# Designing a minibinder for an Alistipes TlpA family protein

The target is a TlpA family protein disulfide reductase from unclassified Alistipes.

Target sequence: MKKIIVITGILLLAFSGVKAQQLINGEKAPELKLSEWISKNQLQSGKPTLIEFFFSRSDLSMKRLPTVDDFARNYGKKLNVVVIGCETKDKIQSVMDGKGYAFAVAVDNEHKTFTAYGAQFVPYGVLLDARGKVLWFGNSSKFGAEELKKTLEWE

Starting binder: SEEEEREEADGEFSLTFDLFESDFRREAREAGLSEEEIEARIRALEARREALRRLYRRLFRAYGKRGGLQLVYRRIQAAMRAVVQQ

Here is the predicted structure of the unmutated complex.
């Protein structure tokens, strides 16, 4: 009984602390602690970064990818665009193979970056300025080119 | 359709469940639980997977499209937490 109560208490405290993580607009985003890269890692410092969190078993997440691809194709000179999946490398690779997507692709199968960025649902996006500070985060299903340009103050 | 919404909810549940399990393993190791105890609690969680999926479907139908996704995730997280804290 005493050991069970202590273990339960420890788990409650640890879980509460970790699960309270959310991004804060204007603050530096957590470091990208990724398991590996599938595509060439082309993230350049000094550019804003759009991150899309991806899960292949979500139809909405799959439907989001063409829009993210358009961002990479149209704005890749001025914007880093990366898609991060929480599945195994092989699963993410099988989804991406043959599609010719222009965005960078990374694996977070230990969920460290998903957790640190507060990615509790998909489609979920994060936009960082050139210094790595959070400009926007949230449900990315309605975040199109107009919203992207407005948020980055591109006119 | 109802079937497409159900499949969507099932996909979202699978993400939530996988993230919870991964987070639990990491945090339990950091808290000093043995691998044997961690596995026992994961088995308890997996034994409740189907019941949790049905709960998620009900919550998703009730709140998911009304902008209540955070409420849905908080409720399912609390349920999974109760299972591993036995």
């Amino acid at each position: 009984m005493k050991k069970i109560i202590v273990i339960t208490g420890i788990l409650l405290l640890a879980f509460s602390g970790v699960k309270a993580q959310q991004l804060i607009n204007g603050e530096k985003a957590p470091e990208l602690k990724l398991s590996e890269w599938i595509s060439k890692n082309q993230l350049q410092s000094g550019k804003p970064t759009l991150i899309e969190f991806f899960f292949s078993r979500s139809d909405l997440s799959m439907k989001r990818l063409p829009t993210v691809d358009d961002f990479a194709r149209n704005y890749g000179k001025k914007l880093n665009v990366v898609v991060i999946g929480c599945e195994t490398k092989d699963k993410i690779q099988s989804v991406m193979d043959g599609k010719g997507y222009a965005f960078a692709v990374a694996v977070d199968n230990e969920h460290k970056t998903f957790t640190a960025y507060g990615a509790q649902f998909v489609p979920y996006g994060v936009l960082l300025d050139a210094r790595g500070k959070v400009l926007w985060f949230g449900n990315s299903s309605k975040f199109g080119a107009e919203e992207l340009k407005k948020t980055l103050e591109w006119e | 359709s109802e079937e497409e919404e159900r499949e969507e909810a099932d996909g979202e549940f699978s993400l939530t469940f996988d993230l919870f399990e991964s987070d639990f393993r990491r945090e339990a190791r950091e808290a000093g639980l043995s691998e044997e105890e961690i596995e026992a609690r994961i088995r308890a969680l997996e034994a409740r997977r189907e019941a949790l999926r049905r709960l998620y479907r009900r919550l998703f139908r009730a709140y998911g499209k009304r902008g209540g996704l955070q409420l849905v995730y908080r409720r399912i997280q609390a349920a999974m937490r109760a299972v591993v804290q036995q």

All structures and outcomes here are computed predictions about the interface, not measurements.

## 1. Position 19

Can you tell whether changing the binder's leucine 19 to histidine strengthens or weakens its hold on the target? The prediction is a weaker hold. Neither version settles convincingly on the target, so no contact explains the difference. The starting binder remains the template.

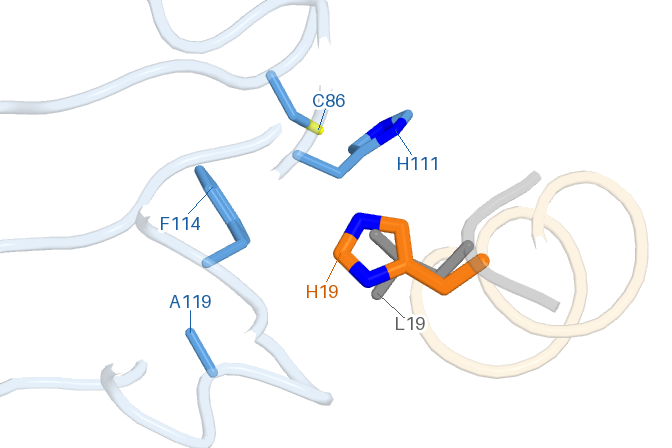
Leucine 19 to histidine near target His111 and Phe114, with the old side chain gray, the new one orange and target residues blue. Dashes in these pictures mark polar contacts in a single prediction; only those that persist from model to model count as bonds in the text.

## 2. Positions 19, 37 and 41

Do leucine 19 to alanine, glutamate 37 to proline and arginine 41 to tyrosine together help or harm? They harm predicted binding and are dropped. The placement is still uncertain, and blame cannot be divided between the first-helix mutation and the two in the second helix.

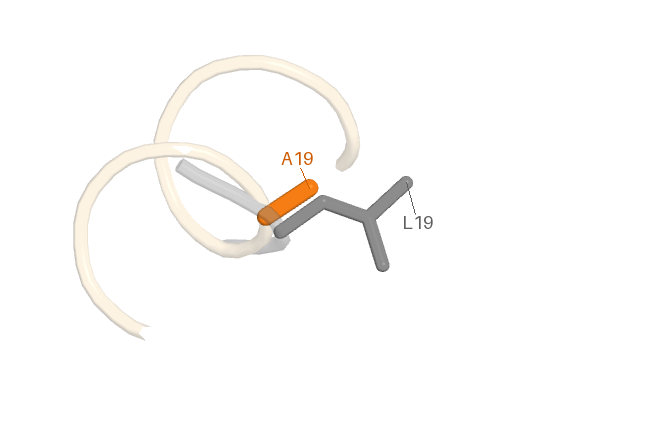
Leucine 19 to alanine, with the old binder laid onto the new pose and no target residue close enough to draw.

## 3. Position 11

Should glycine 11 to alanine keep, gain or lose binding? It is predicted to gain, and becomes the template. The binder now has a credible position, with Ala11 in the first helix resting against target loop residues Arg57 and Ser58. Alanine probably steadies the helix while adding a little contact surface.

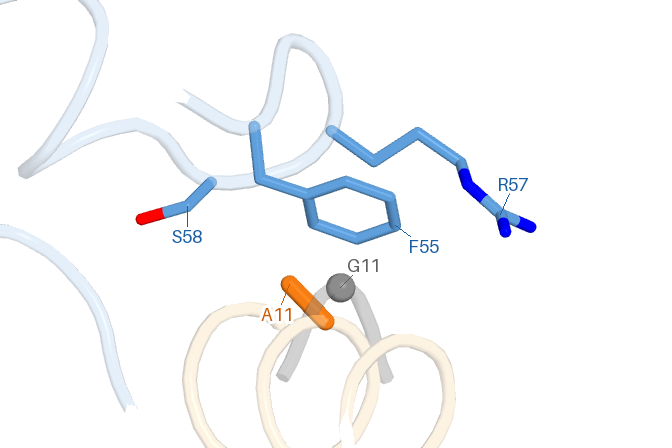
Glycine 11 to alanine beside target Phe55, Arg57 and Ser58.

## 4. Position 31

Does alanine 31 to arginine make the binder less sticky? Yes, it is modelled as less sticky, and the template stays. Ala31, in the first helix, has no lasting target contact, yet with arginine the whole placement becomes doubtful. The contacts do not say why.

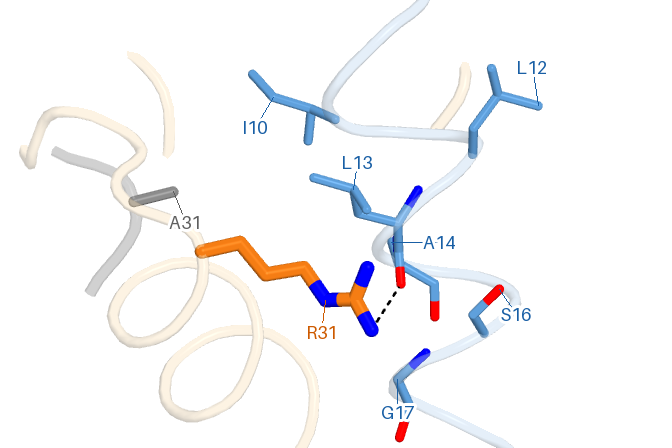
Alanine 31 to arginine near target Ile10, Leu13 and Ala14.

## 5. Position 8

Is binding better or worse with glutamate 8 to glutamine? It is predicted to be worse, so Glu8 stays. It hydrogen-bonds to target Ser58 and the backbone of Asp59, and lies against Leu60. With glutamine, no reliable arrangement emerges. A charged carboxylate may hold this loop better than a neutral amide.

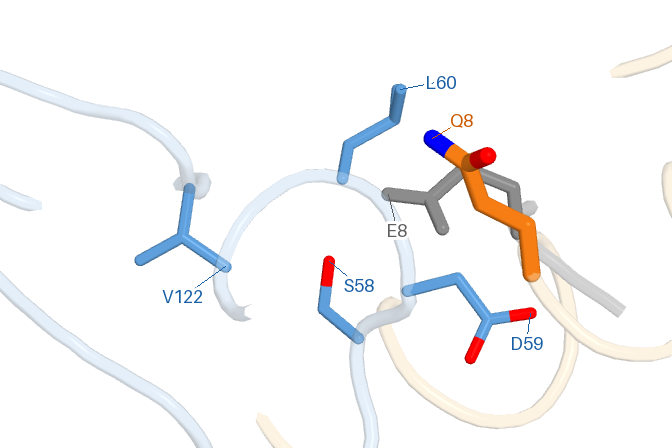
Glutamate 8 to glutamine near target Ser58, Asp59 and Leu60.

## 6. Position 12

Does glutamate 12 to glutamine help or harm? It helps predicted binding greatly and joins the template. Glu12 touches target Phe121 and hydrogen-bonds to the Val122 backbone. Gln12 keeps that bond, nestles against Val122 and adds a bond to target Ser58. An amide can both donate and accept hydrogen bonds, and is probably easier to bury beside these greasy residues than a charge.

Elsewhere, binder Leu19 reaches target Thr115 and Gln120, binder Leu69 meets target Phe121, and binder Arg49 no longer sits near the like-charged target Arg57.

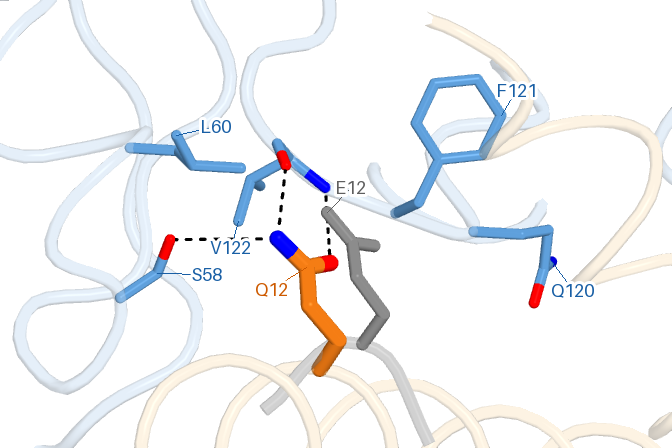
Glutamate 12 to glutamine among target Ser58, Phe121 and Val122.

## 7. Position 31

Would you expect alanine 31 to tyrosine to keep, gain or lose binding? It is predicted to keep about the same binding, and is not adopted. Ala31 only grazes target Leu11, whereas tyrosine bonds to that residue's backbone and covers target Ala14 and Phe15. Binder Arg26 gains a bond to the target Glu110 backbone, but binder Leu15 leaves target Phe114, so gains and losses may cancel.

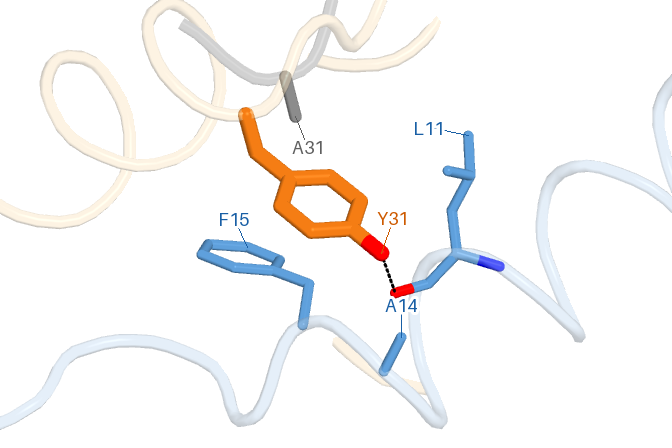
Alanine 31 to tyrosine beside target Leu11, Ala14 and Phe15.

## 8. Positions 19, 51 and 70

With leucine 19 to isoleucine, alanine 51 to glutamate and glutamine 70 to arginine, is the binder less sticky? No, it is predicted to be stickier, and all three enter the template.

In the third helix, Gln70 merely leans on target Phe121. Arg70 keeps that contact and hydrogen-bonds to target Gln22, Gln120, Tyr124 and the Gly118 backbone, as suits a long side chain tipped with donors. Ile19 retains target His111 but gives up Phe114, Thr115 and Gln120. Position 51 has no steady contact either way.

The binder also shifts: its Ser14 meets target Phe55, its Phe20 meets target Phe15 and its Arg26 bonds to the target Glu110 backbone, while its Gln12 releases target Ser58. Arg70 is a plausible contributor, but no design isolates it.

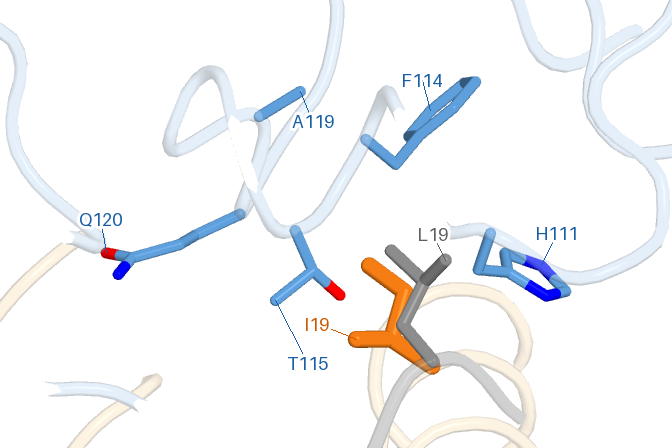
Leucine 19 to isoleucine near target His111, Phe114, Thr115 and Gln120.

## 9. Position 12

Does binding get better or worse with glutamine 12 to alanine? Much worse, by prediction, so Gln12 stays. Alanine loses both the backbone bond and the close fit to target Val122. Binder Glu8, Leu69 and Arg70 also lose contacts. Alongside the glutamate result, this suggests the site prefers a side chain that is long, polar and uncharged.

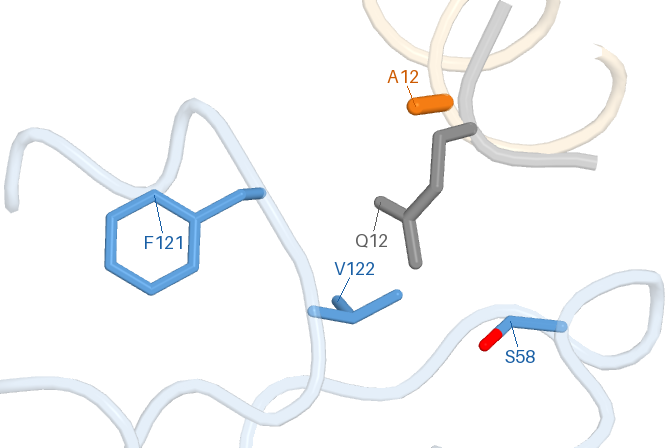
Glutamine 12 to alanine near target Ser58, Phe121 and Val122.

## 10. Positions 15, 20 and 69

Do leucine 15 to phenylalanine, phenylalanine 20 to arginine and leucine 69 to phenylalanine help or harm? Together they harm predicted binding and are set aside. Binder Leu15 sits among target Phe55, Phe114, Phe121 and Val122, and phenylalanine there also reaches Cys86 and Gln120. Positions 20 and 69 still touch target Phe15 and Phe121, respectively, but binder Arg70 loses its bond to target Tyr124. Extra bulk may disturb the fit, though no single mutation can be blamed.

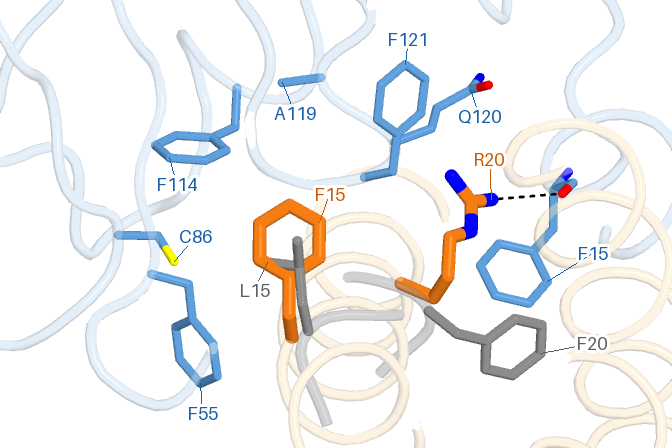
Leucine 15 to phenylalanine and phenylalanine 20 to arginine, with target Phe15, Phe55, Phe114 and Phe121.

## 11. Position 69

Will leucine 69 to glutamate keep, gain or lose binding? It is expected to keep it at about the same level, so the template is unchanged. Glutamate still lies against target Phe121 and adds a hydrogen bond to Asn139. That bond may only repay the cost of placing a charge beside an aromatic ring.

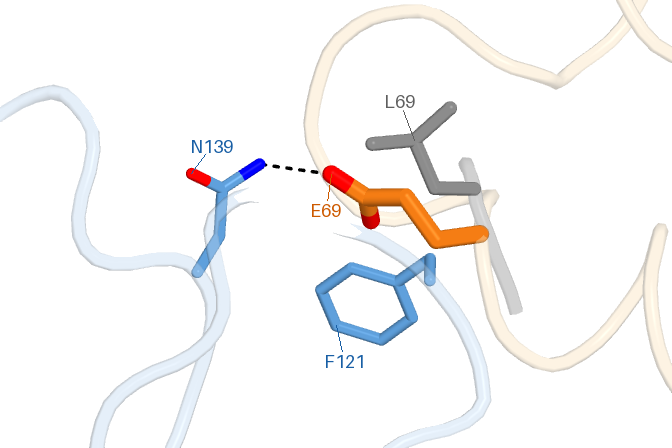
Leucine 69 to glutamate beside target Phe121 and Asn139.

## 12. Positions 11, 14 and 73

Do alanine 11 to phenylalanine, serine 14 to asparagine and tyrosine 73 to serine make the binder less sticky? Yes, far less in the model, and none is kept. Phe11 trades target Arg57 and Ser58 for Phe55, Cys86 and Val122. Asn14 loses target Phe55, and Ser73 hydrogen-bonds to target Gln120 where tyrosine rested against it.

The binder shifts, pulling its Glu8 from target Leu60 and its Leu15 from target Phe55. The large ring at position 11 may force this move, but it is not tested alone.

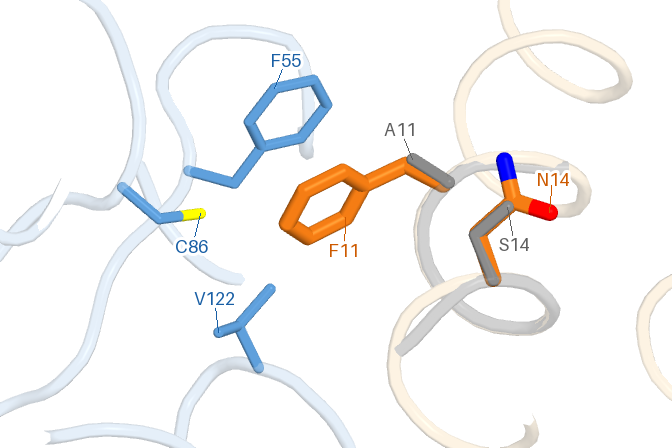
Alanine 11 to phenylalanine and serine 14 to asparagine near target Phe55, Cys86 and Val122, with the old binder laid onto the new pose.

## 13. Position 23

Is aspartate 23 to glutamine better or worse for binding? Worse, the prediction says, so Asp23 remains. Aspartate hydrogen-bonds to Thr115 on a target helix, while glutamine only touches it. Binder Arg26 picks up a bond to that threonine, but binder Ser14, Phe20 and Arg70 lose contacts. The shorter, charged side chain seems to align the helix better.

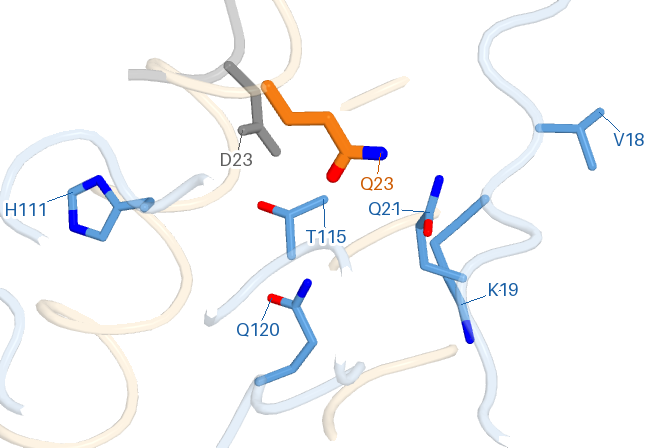
Aspartate 23 to glutamine near target His111, Thr115 and Gln120.

## 14. Position 11

Does alanine 11 to valine help or harm? Neither, really: predicted binding hardly changes, and Ala11 stays. Valine keeps target Arg57 and Ser58 and adds Phe55, but binder Glu8 loses its bonds to target Ser58 and Asp59. The added contact appears to come at that neighbor's expense.

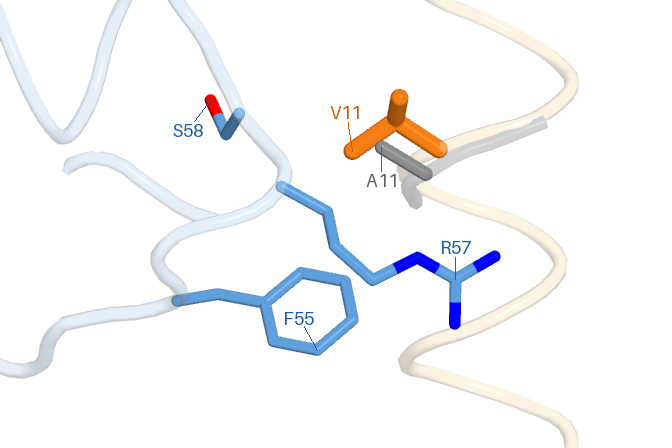
Alanine 11 to valine beside target Phe55, Arg57 and Ser58.

## 15. Position 26

Is arginine 26 to glutamine likely to keep, gain or lose binding? It is predicted to lose a great deal, and is not adopted. Arg26 bonds to the target Glu110 backbone and lies along Lys112, while glutamine holds neither, probably for lack of reach. Binder Ser22 also loses its bond to target His111, and binder Leu15 slips off target Phe114.

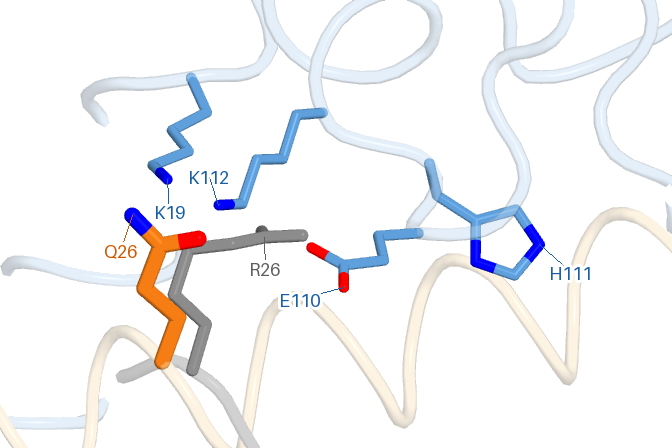
Arginine 26 to glutamine near target Glu110, His111 and Lys112.

## What the target wants

The best is design 8, which has a confidently modelled interface and far better predicted binding than the start. It carries glycine 11 to alanine, glutamate 12 to glutamine, leucine 19 to isoleucine, alanine 51 to glutamate and glutamine 70 to arginine.

Final binder: SEEEEREEADAQFSLTFDIFESDFRREAREAGLSEEEIEARIRALEARREELRRLYRRLFRAYGKRGGLRLVYRRIQAAMRAVVQQ

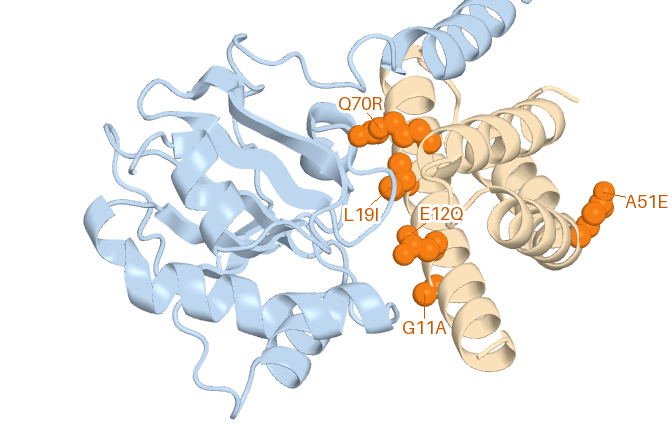
The final complex, with the target pale blue, the binder pale orange and side chains that differ from the start as orange spheres.

The predictions favor a first helix that sets Leu15 among target Phe55, Phe114, Phe121 and Val122, with a small side chain, alanine or valine, at position 11. Polar anchors flank this greasy center: Glu8 for the target's Ser58 loop, neutral Gln12 for its Val122 backbone, Asp23 for its Thr115 and long Arg26 for its Glu110 backbone. From the third helix, Arg70 supplies hydrogen bonds around target Gln120, though its individual worth is untested, and position 69 accepts leucine or glutamate.

The predictions argue against glycine at 11, glutamate or alanine at 12, arginine at 31 and glutamine at 8, 23 or 26. Phenylalanine at 11 or 15 is suspect, but appears only alongside other mutations. An added contact is no guarantee of a predicted gain, especially when an existing anchor lets go.